The target was an ATPase, possibly a single domain of it.

Target sequence: MSQTIAAIGEQALLDGFRLAGVSVFASSTDEEIRRAWTALPAHTAVVILTPRSAHALAPVMADPRSPMTVVLP

Starting nanobody (VHH), numbered sequentially along the chain: QVQLQESGGGLVQPGGSLRLSCAASGFTSGVYLLSWVRQAPGEGREWVSTIIPIIDSAYYADSVKGRFTIARDNVKNTLYLLMDSLKSDDTAVYYCARTVVRRPSITYWGQGTQVTVSS

The two are predicted to dock like this:
């Protein structure tokens, strides 16, 4: 199974990534954001996050087992 | 502003190899993705490969993994797709794309180069 790129956050901010091979998890609430994070495939290498999603996920991003994240500016 | 121009497509027999090039003019600051996307006649666009320069990592669709390699030359500002073991299913117009990681994202597209795999 090849490594993948994922994105979590508001669909309007992330739709442009779909054709670049990014699996977009459209999420608009903190609960949806946390569910998307938990549901990430084990082979996910990079997660693109909106600022809202990064805020909601801050407690888990410090875990060294977590995938690498890139937060939208 | 970024302009992208693909080249290197052509006619090749099954099992053959090609190298596609994508020359970029202009500069992109920040985080961006470099991708190849293909479109066969009468079909939608299919993602092929992406490289993320800031982490120097490459990703491939399952249909091309092990056969295609994405690479870049920062000095020449050029993206490559090295295609080996080509199959008839690889016949398509191949586009390079640059997707800027911002709100909202912006994607710059080239005009495409035709790859035809035929015996």
């Amino acid at each position: 199974m090849s490594q993948t790129i994922a994105a979590i956050g508001e669909q309007a901010l992330l739709d442009g990534f779909r054709l670049a091979g990014v699996s977009v998890f459209a999420s608009s609430t903190d609960e949806e954001i946390r569910r998307a994070w938990t549901a990430l495939p084990a082979h996910t290498a990079v997660v693109i996050l909106t600022p809202r999603s990064a805020h909601a996920l801050a407690p888990v991003m410090a875990d060294p087992r977590s995938p690498m994240t890139v937060v939208l500016p | 502003q970024v302009q992208l121009q693909e080249s290197g497509g052509g006619l090749v027999q099954p099992g053959g190899s090609l190298r596609l090039s994508c020359a970029a003019s202009g500069f992109t600051s920040g985080v961006y993705l470099l991708s190849w996307v293909r479109q066969a006649p009468g079909e939608g666009r299919e993602w092929v490969s992406t490289i993320i320069p800031i982490i120097d990592s490459a990703y491939y669709a399952d249909s091309v993994k092990g056969r295609f390699t994405i690479a870049r030359d920062n000095v020449k500002n050029t993206l490559y797709l090295l295609m080996d073991s080509l199959k008839s299913d690889d016949t398509a117009v191949y586009y390079c794309a640059r997707t800027v990681v911002r709100r909202p994202s912006i994607t710059y597209w080239g005009q495409g180069t035709q790859v035809t795999v035929s015996s």

All structures and effects were computed rather than measured, with each effect coming from a comparison of modelled interfaces.

The first trial, T107V in the binder's CDR3, left predicted binding essentially unchanged. Threonine had only grazed target G16, and valine did the same. The two side chains are alike in shape, with a methyl in place of a hydroxyl, and that difference apparently mattered little at so light a contact. The starting design remained the parent, meaning the best design so far, on which the next replacement was made.

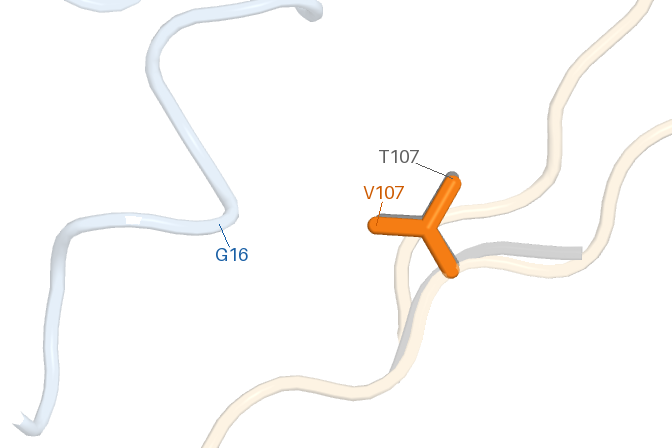
T107V beside target G16, with the old side chain in gray, the new one in orange and the target in blue. These views use one predicted model apiece and draw its polar contacts as dashes; the description keeps to bonds found in a majority of the models.

L33F, in CDR1, also had no appreciable predicted effect. Leucine had rested against target F17, whereas phenylalanine reached target I5, A20, V22 and I48. The ring touched more residues but gave up the original contact, so one hydrophobic interaction may simply have been traded for another of similar worth. Leucine stayed.

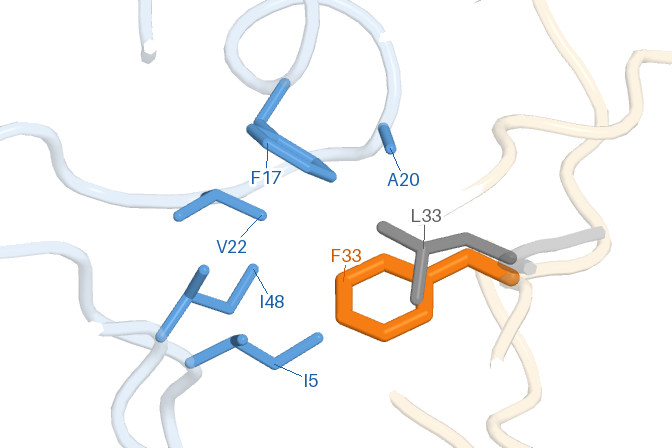
L33F among target I5, F17, A20, V22 and I48.

The CDR2 replacement I54R was predicted to boost binding. Isoleucine had made no lasting contact with the target, while arginine formed a hydrogen bond to the backbone of target V71. A long, flexible side chain ending in hydrogen bond donors can reach a backbone carbonyl that isoleucine cannot use, which probably explained the gain. Other contacts changed too: binder I55 met target V70 and binder Y59 met target V46, while binder R103 left target P51 and L72. The I54R design became the parent.

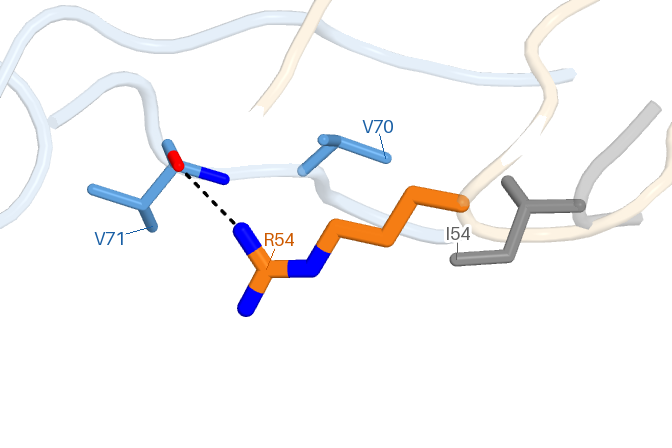
I54R with target V70 and V71.

With Y32F in CDR1, predicted binding was improved. Tyrosine had found no stable partner, but phenylalanine settled among target F17, I48, V70, L72 and P73. These side chains form a nonpolar patch, where a buried hydroxyl would lose its water with little to bond to in return. Removing the hydroxyl plausibly let the ring enter. Binder T99 lost its contact with target G16, and binder V101 its contact with target F17. The replacement was kept, making the parent Y32F/I54R.

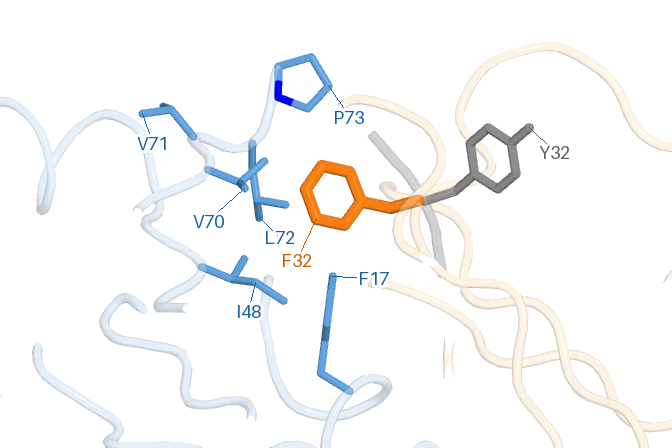
Y32F with target F17, I48, V70, V71, L72 and P73.

The predicted effect of Y59K, in CDR2, was strongly negative. Tyrosine had lain against target I5, A45 and V46, and lysine lay against target Q3 and T4 instead. The binder shifted on the target, and its F32 lost target F17, I48 and V70. A narrow, charged side chain was probably a poor substitute for a broad ring over this hydrophobic surface. New contacts by binder V31, I52 and I55 did not make up the difference, and Y59 was retained.

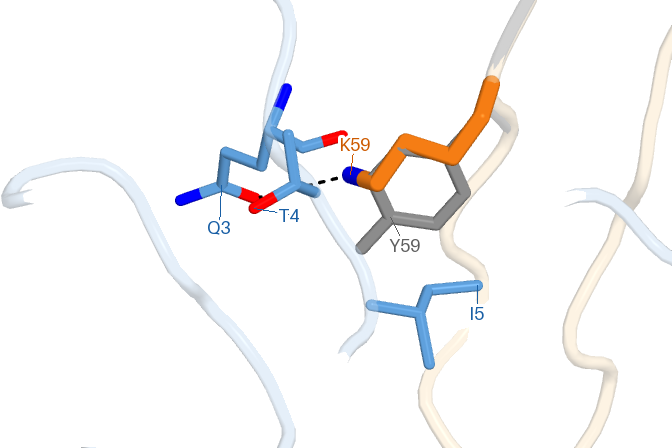
Y59K near target Q3, T4 and I5, with the parent overlaid on the new pose.

S105L, in CDR3, made the nanobody far less likely to bind, by the model. Serine had formed a backbone-to-backbone hydrogen bond with target A12, bonded to the backbone of target L13 and G16, and touched target F17. With leucine, the binder could not be placed reliably, so there were no new contacts to interpret. The old ones suggested that a small hydroxyl-bearing residue suited this close approach to the target's main chain. The replacement was discarded.

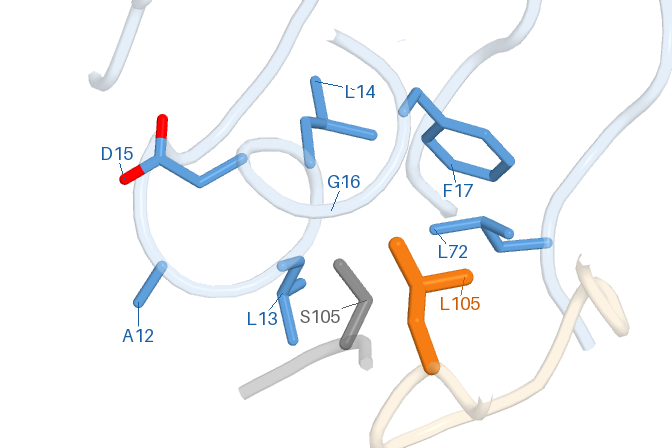
S105L with target A12 through F17 and L72.

Predicted binding was reduced by I52T in CDR2. Isoleucine had packed against target V46, while the smaller, more polar threonine only brushed target I5. The binder moved, gaining some contacts, such as that of its R45 with target L19, but pulling its F32 away from target F17, I48 and V70. Nonpolar bulk at position 52 may have helped hold the orientation in which that ring fitted. The parent kept isoleucine.

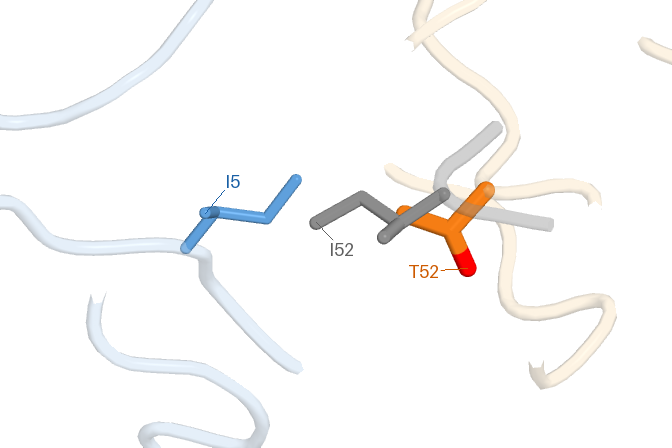
I52T beside target I5, with the parent superimposed on the new pose.

The CDR3 replacement R102S was predicted to diminish binding. Arginine had made only glancing contact with target L13, and serine made similarly faint contacts with target F17, L72 and P73. Even so, the binder changed position, and its F32 again lost target F17, I48 and V70. The light contacts at position 102 did not themselves explain this result. The replacement was not carried forward.

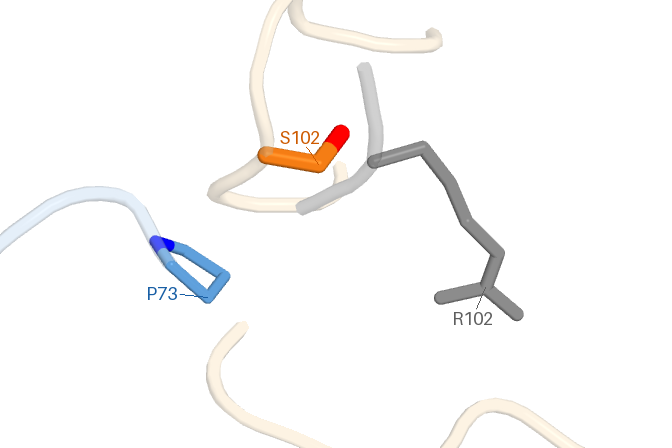
R102S near target P73, with the parent laid over the new pose.

S57W, in CDR2, was about neutral for predicted binding. Serine had not engaged the target in any steady way, whereas tryptophan covered target I5, A45 and V46. Those residues already had partners, however: binder T50 now lost target I5, and binder Y59 lost target A45 and V46, though it gained a hydrogen bond to the backbone of target A20. The large ring seemed mostly to take over surface from its neighbours. The parent stayed as it was.

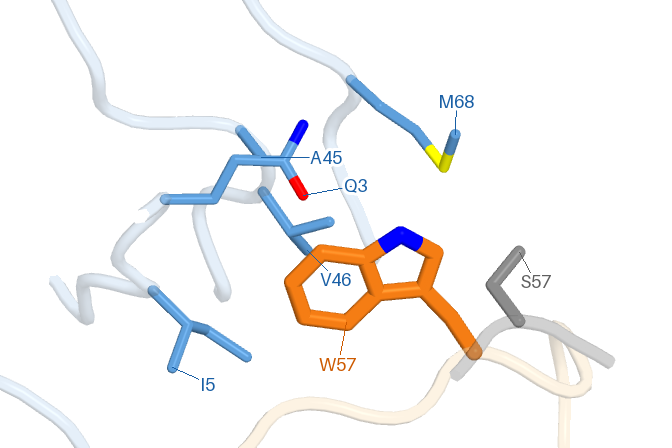
S57W with target Q3, I5, A45, V46 and M68.

After F32W in CDR1, the nanobody was about as likely to bind as the parent, by the model. Tryptophan kept the contacts with target V70, L72 and P73 but lacked those with target F17 and I48. Meanwhile binder V101 picked up target F17 and binder R54 picked up target V70, which may have compensated. The patch thus appeared to accept a larger aromatic ring without rewarding it, and F32 remained.

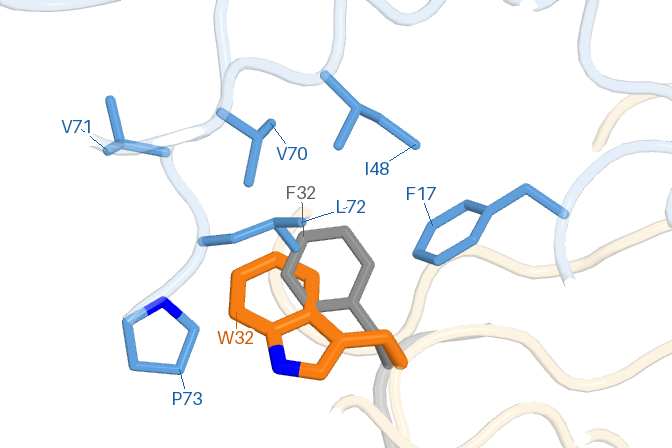
F32W among target F17, I48, V70, V71, L72 and P73.

R102G, in CDR3, left predicted binding much the same. Glycine skimmed target A12 and L13, much as arginine had skimmed L13. Binder P104 lost its packing with target A12 and binder S105 its bond to target G16, at no evident cost. Since the whole side chain could be removed, the earlier result with serine was unlikely to reflect a need for arginine's charge or length. A difference in loop conformation was one possible explanation. The parent retained R102.

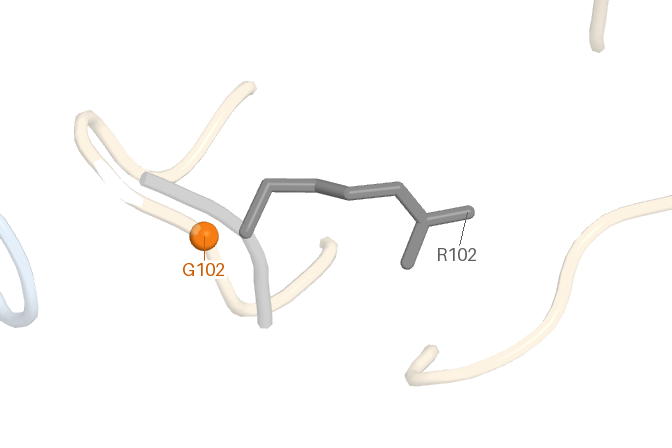
R102G, with no target residue close enough to be drawn.

L33F was then made on the Y32F/I54R parent, and its predicted effect was negative. As before, the ring left target F17 for target I5, A20, V22 and I48. This time the binder shifted, and its F32 lost target F17, I48 and V70, while its K65 gained a hydrogen bond to target S2. The adjacent phenylalanines may have competed for the space around target I48. A replacement tolerated in one background could therefore be costly in another, and L33 was kept.

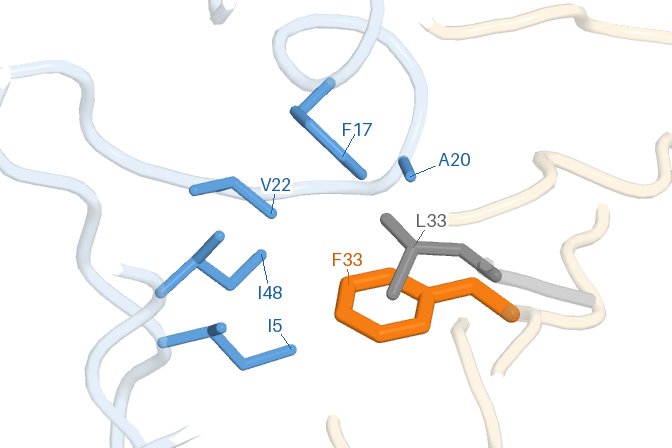
L33F on the Y32F/I54R parent, with target I5, F17, A20, V22 and I48.

S35V, in CDR1, made binding less likely, by the model. Serine had only just reached target A20, and valine packed against it more fully. That local gain came with a displaced binder, whose F32 no longer touched target F17, I48 or V70. The branched side chain may have acted as a wedge where the two surfaces were already close. Serine stayed in the parent.

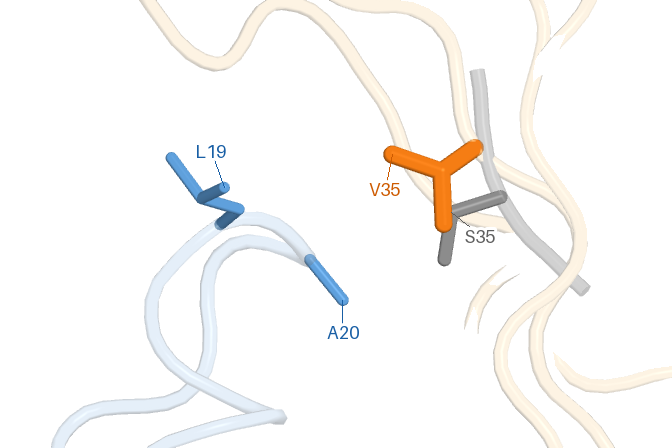
S35V beside target L19 and A20.

T99I, in CDR3, was predicted to boost binding greatly. Both residues packed against target F17, but isoleucine offered that aromatic ring a larger and wholly nonpolar surface, with no hydroxyl to strip of water. This was a likely source of the gain, although the partner had not changed. Elsewhere, binder R45 gained target L19 and binder I52 gained target I48, while binder S105 gave up target G16 and F17 and binder Y59 gave up target A45. The parent became Y32F/I54R/T99I.

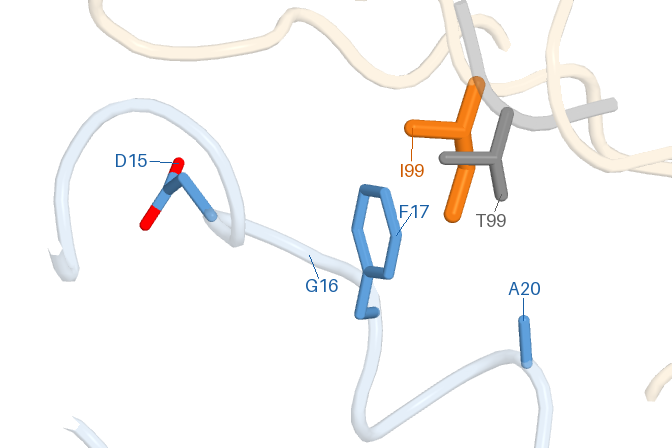
T99I with target D15, G16, F17 and A20.

With I55Y in CDR2, predicted binding was sharply reduced. Tyrosine preserved isoleucine's contact with target V70 and added target M68. However, binder F32 lost target F17, I48 and V70, and binder V31 moved onto target V70. The bulkier residue perhaps disturbed the way CDR1 and CDR2 shared this surface, at a cost well beyond the value of the added contact. The replacement was dropped.

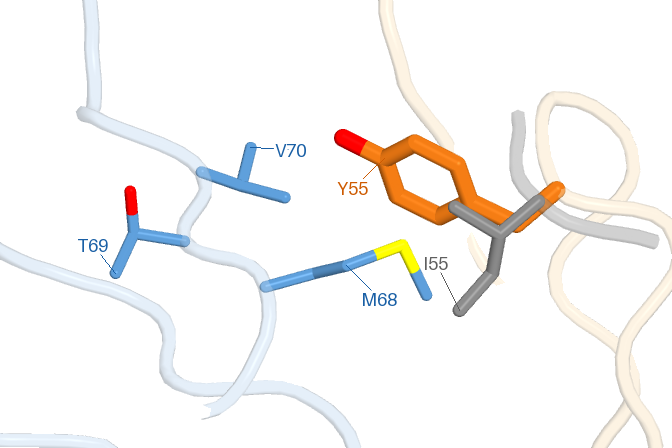
I55Y near target M68, T69 and V70, with the parent overlaid on the new pose.

S105A, in CDR3, had a large negative predicted effect. In this parent, serine made the main-chain hydrogen bond with target A12, and both bonded to the backbone of target L13 and packed against that residue. Alanine kept none of these and touched target F17 instead, while binder F32 lost target F17, I48 and V70. Because alanine is small, crowding could hardly be the cause, which pointed to the missing hydroxyl. S105 was retained.

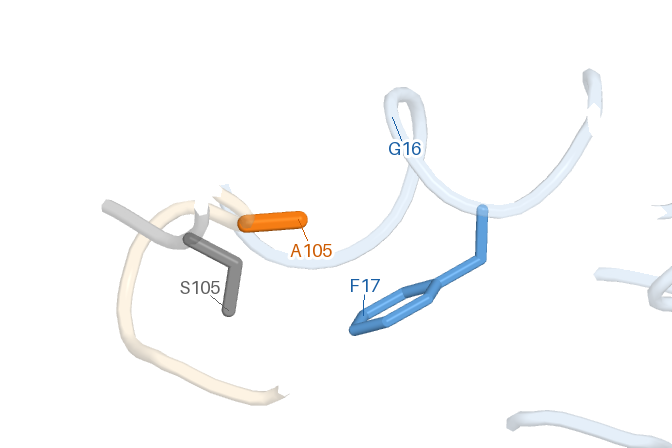
S105A near target G16 and F17, with the parent superimposed on the new pose.

The CDR3 replacement T107Y was predicted to diminish binding severely. Threonine had sat lightly against target D15 and G16. Tyrosine hydrogen-bonded to the backbone of target G16 and packed against target G16 and L19, but binder I52 lost target I48 and binder P104 lost target A12. Accommodating the ring may have strained the fit in a way that the earlier, smaller valine did not, though the contacts did not account well for so large a drop. The parent kept T107.

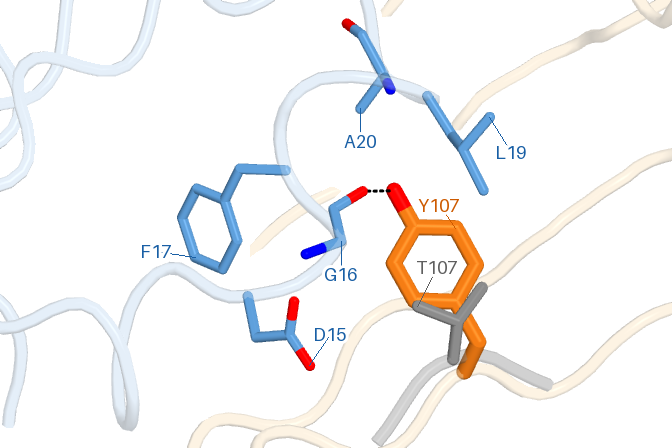
T107Y with target D15, G16, F17, L19 and A20.

S105H, in CDR3, left the nanobody much less likely to bind, by the model. Histidine lay against target G16 and F17 without serine's hydrogen bonds to target A12 and L13. The binder was repositioned, and its F32 parted from target F17, I48 and V70. Histidine can form hydrogen bonds, so polarity alone seemed insufficient. Together with leucine and alanine, it suggested that the site needed a hydrogen-bonding group on a very short side chain. Serine again remained.

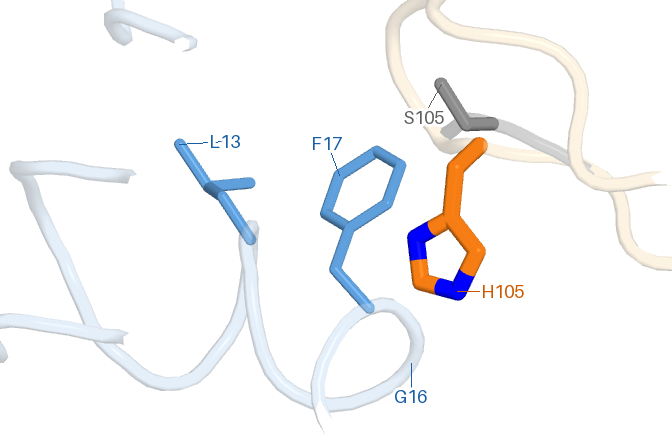
S105H near target L13, G16 and F17, with the parent laid over the new pose.

Predicted binding was effectively unchanged by R54K in CDR2. Lysine reproduced both the packing of arginine against target V70 and its hydrogen bond to the backbone of target V71. A long aliphatic stem with a donor at its tip appeared to be enough, whichever residue supplied it. The parent kept R54.

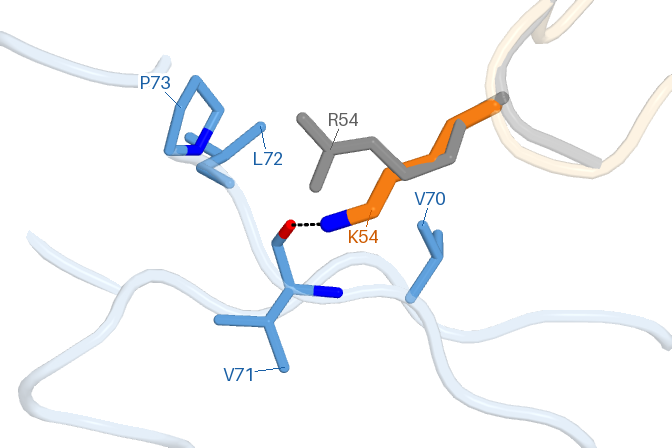
R54K with target V70, V71, L72 and P73.

The best design overall was Y32F/I54R/T99I. Its predicted binding was greatly improved over the starting nanobody, and its interface was modelled with confidence.

Final sequence: QVQLQESGGGLVQPGGSLRLSCAASGFTSGVFLLSWVRQAPGEGREWVSTIIPRIDSAYYADSVKGRFTIARDNVKNTLYLLMDSLKSDDTAVYYCARIVVRRPSITYWGQGTQVTVSS

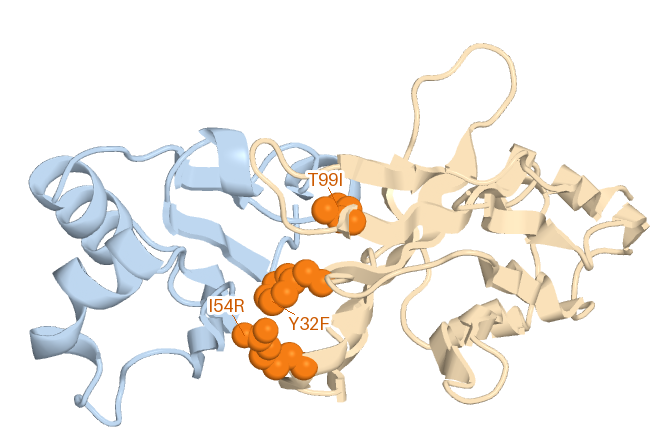
The whole final complex, with the target in pale blue, the binder in pale orange and the side chains of Y32F/I54R/T99I as orange spheres.

Against this target, the predictions favored closely fitted hydrophobic packing supported by hydrogen bonds to the target's backbone. Binder position 32 called for an aromatic ring without a hydroxyl: phenylalanine contacted target F17, I48, V70, L72 and P73, and tryptophan served about as well. Isoleucine was strongly preferred to threonine at binder position 99, beside target F17. Binder L33, I52, I55 and Y59 extended the nonpolar cover over target F17, I48, V70, I5 and V46. Among the polar contacts, the model favored serine at binder position 105 for target A12 and L13, and arginine or lysine at binder position 54 for target V71. Binder R45, W47, T50 and W109 engaged the target's L19 to G21 stretch, but were never varied.

The predictions argued against replacing binder S105, placing lysine at 59, threonine at 52 or serine at 102, and adding bulk at 35, 55 or 107, or at 33 once F32 was present. Most of these replacements also drew binder F32 away from target F17, I48 and V70, even when made in another loop. The favored designs kept that ring seated and the backbone hydrogen bonds to target A12, L13 and V71 intact, and extra contacts at the edited residue were not enough on their own to improve predicted binding.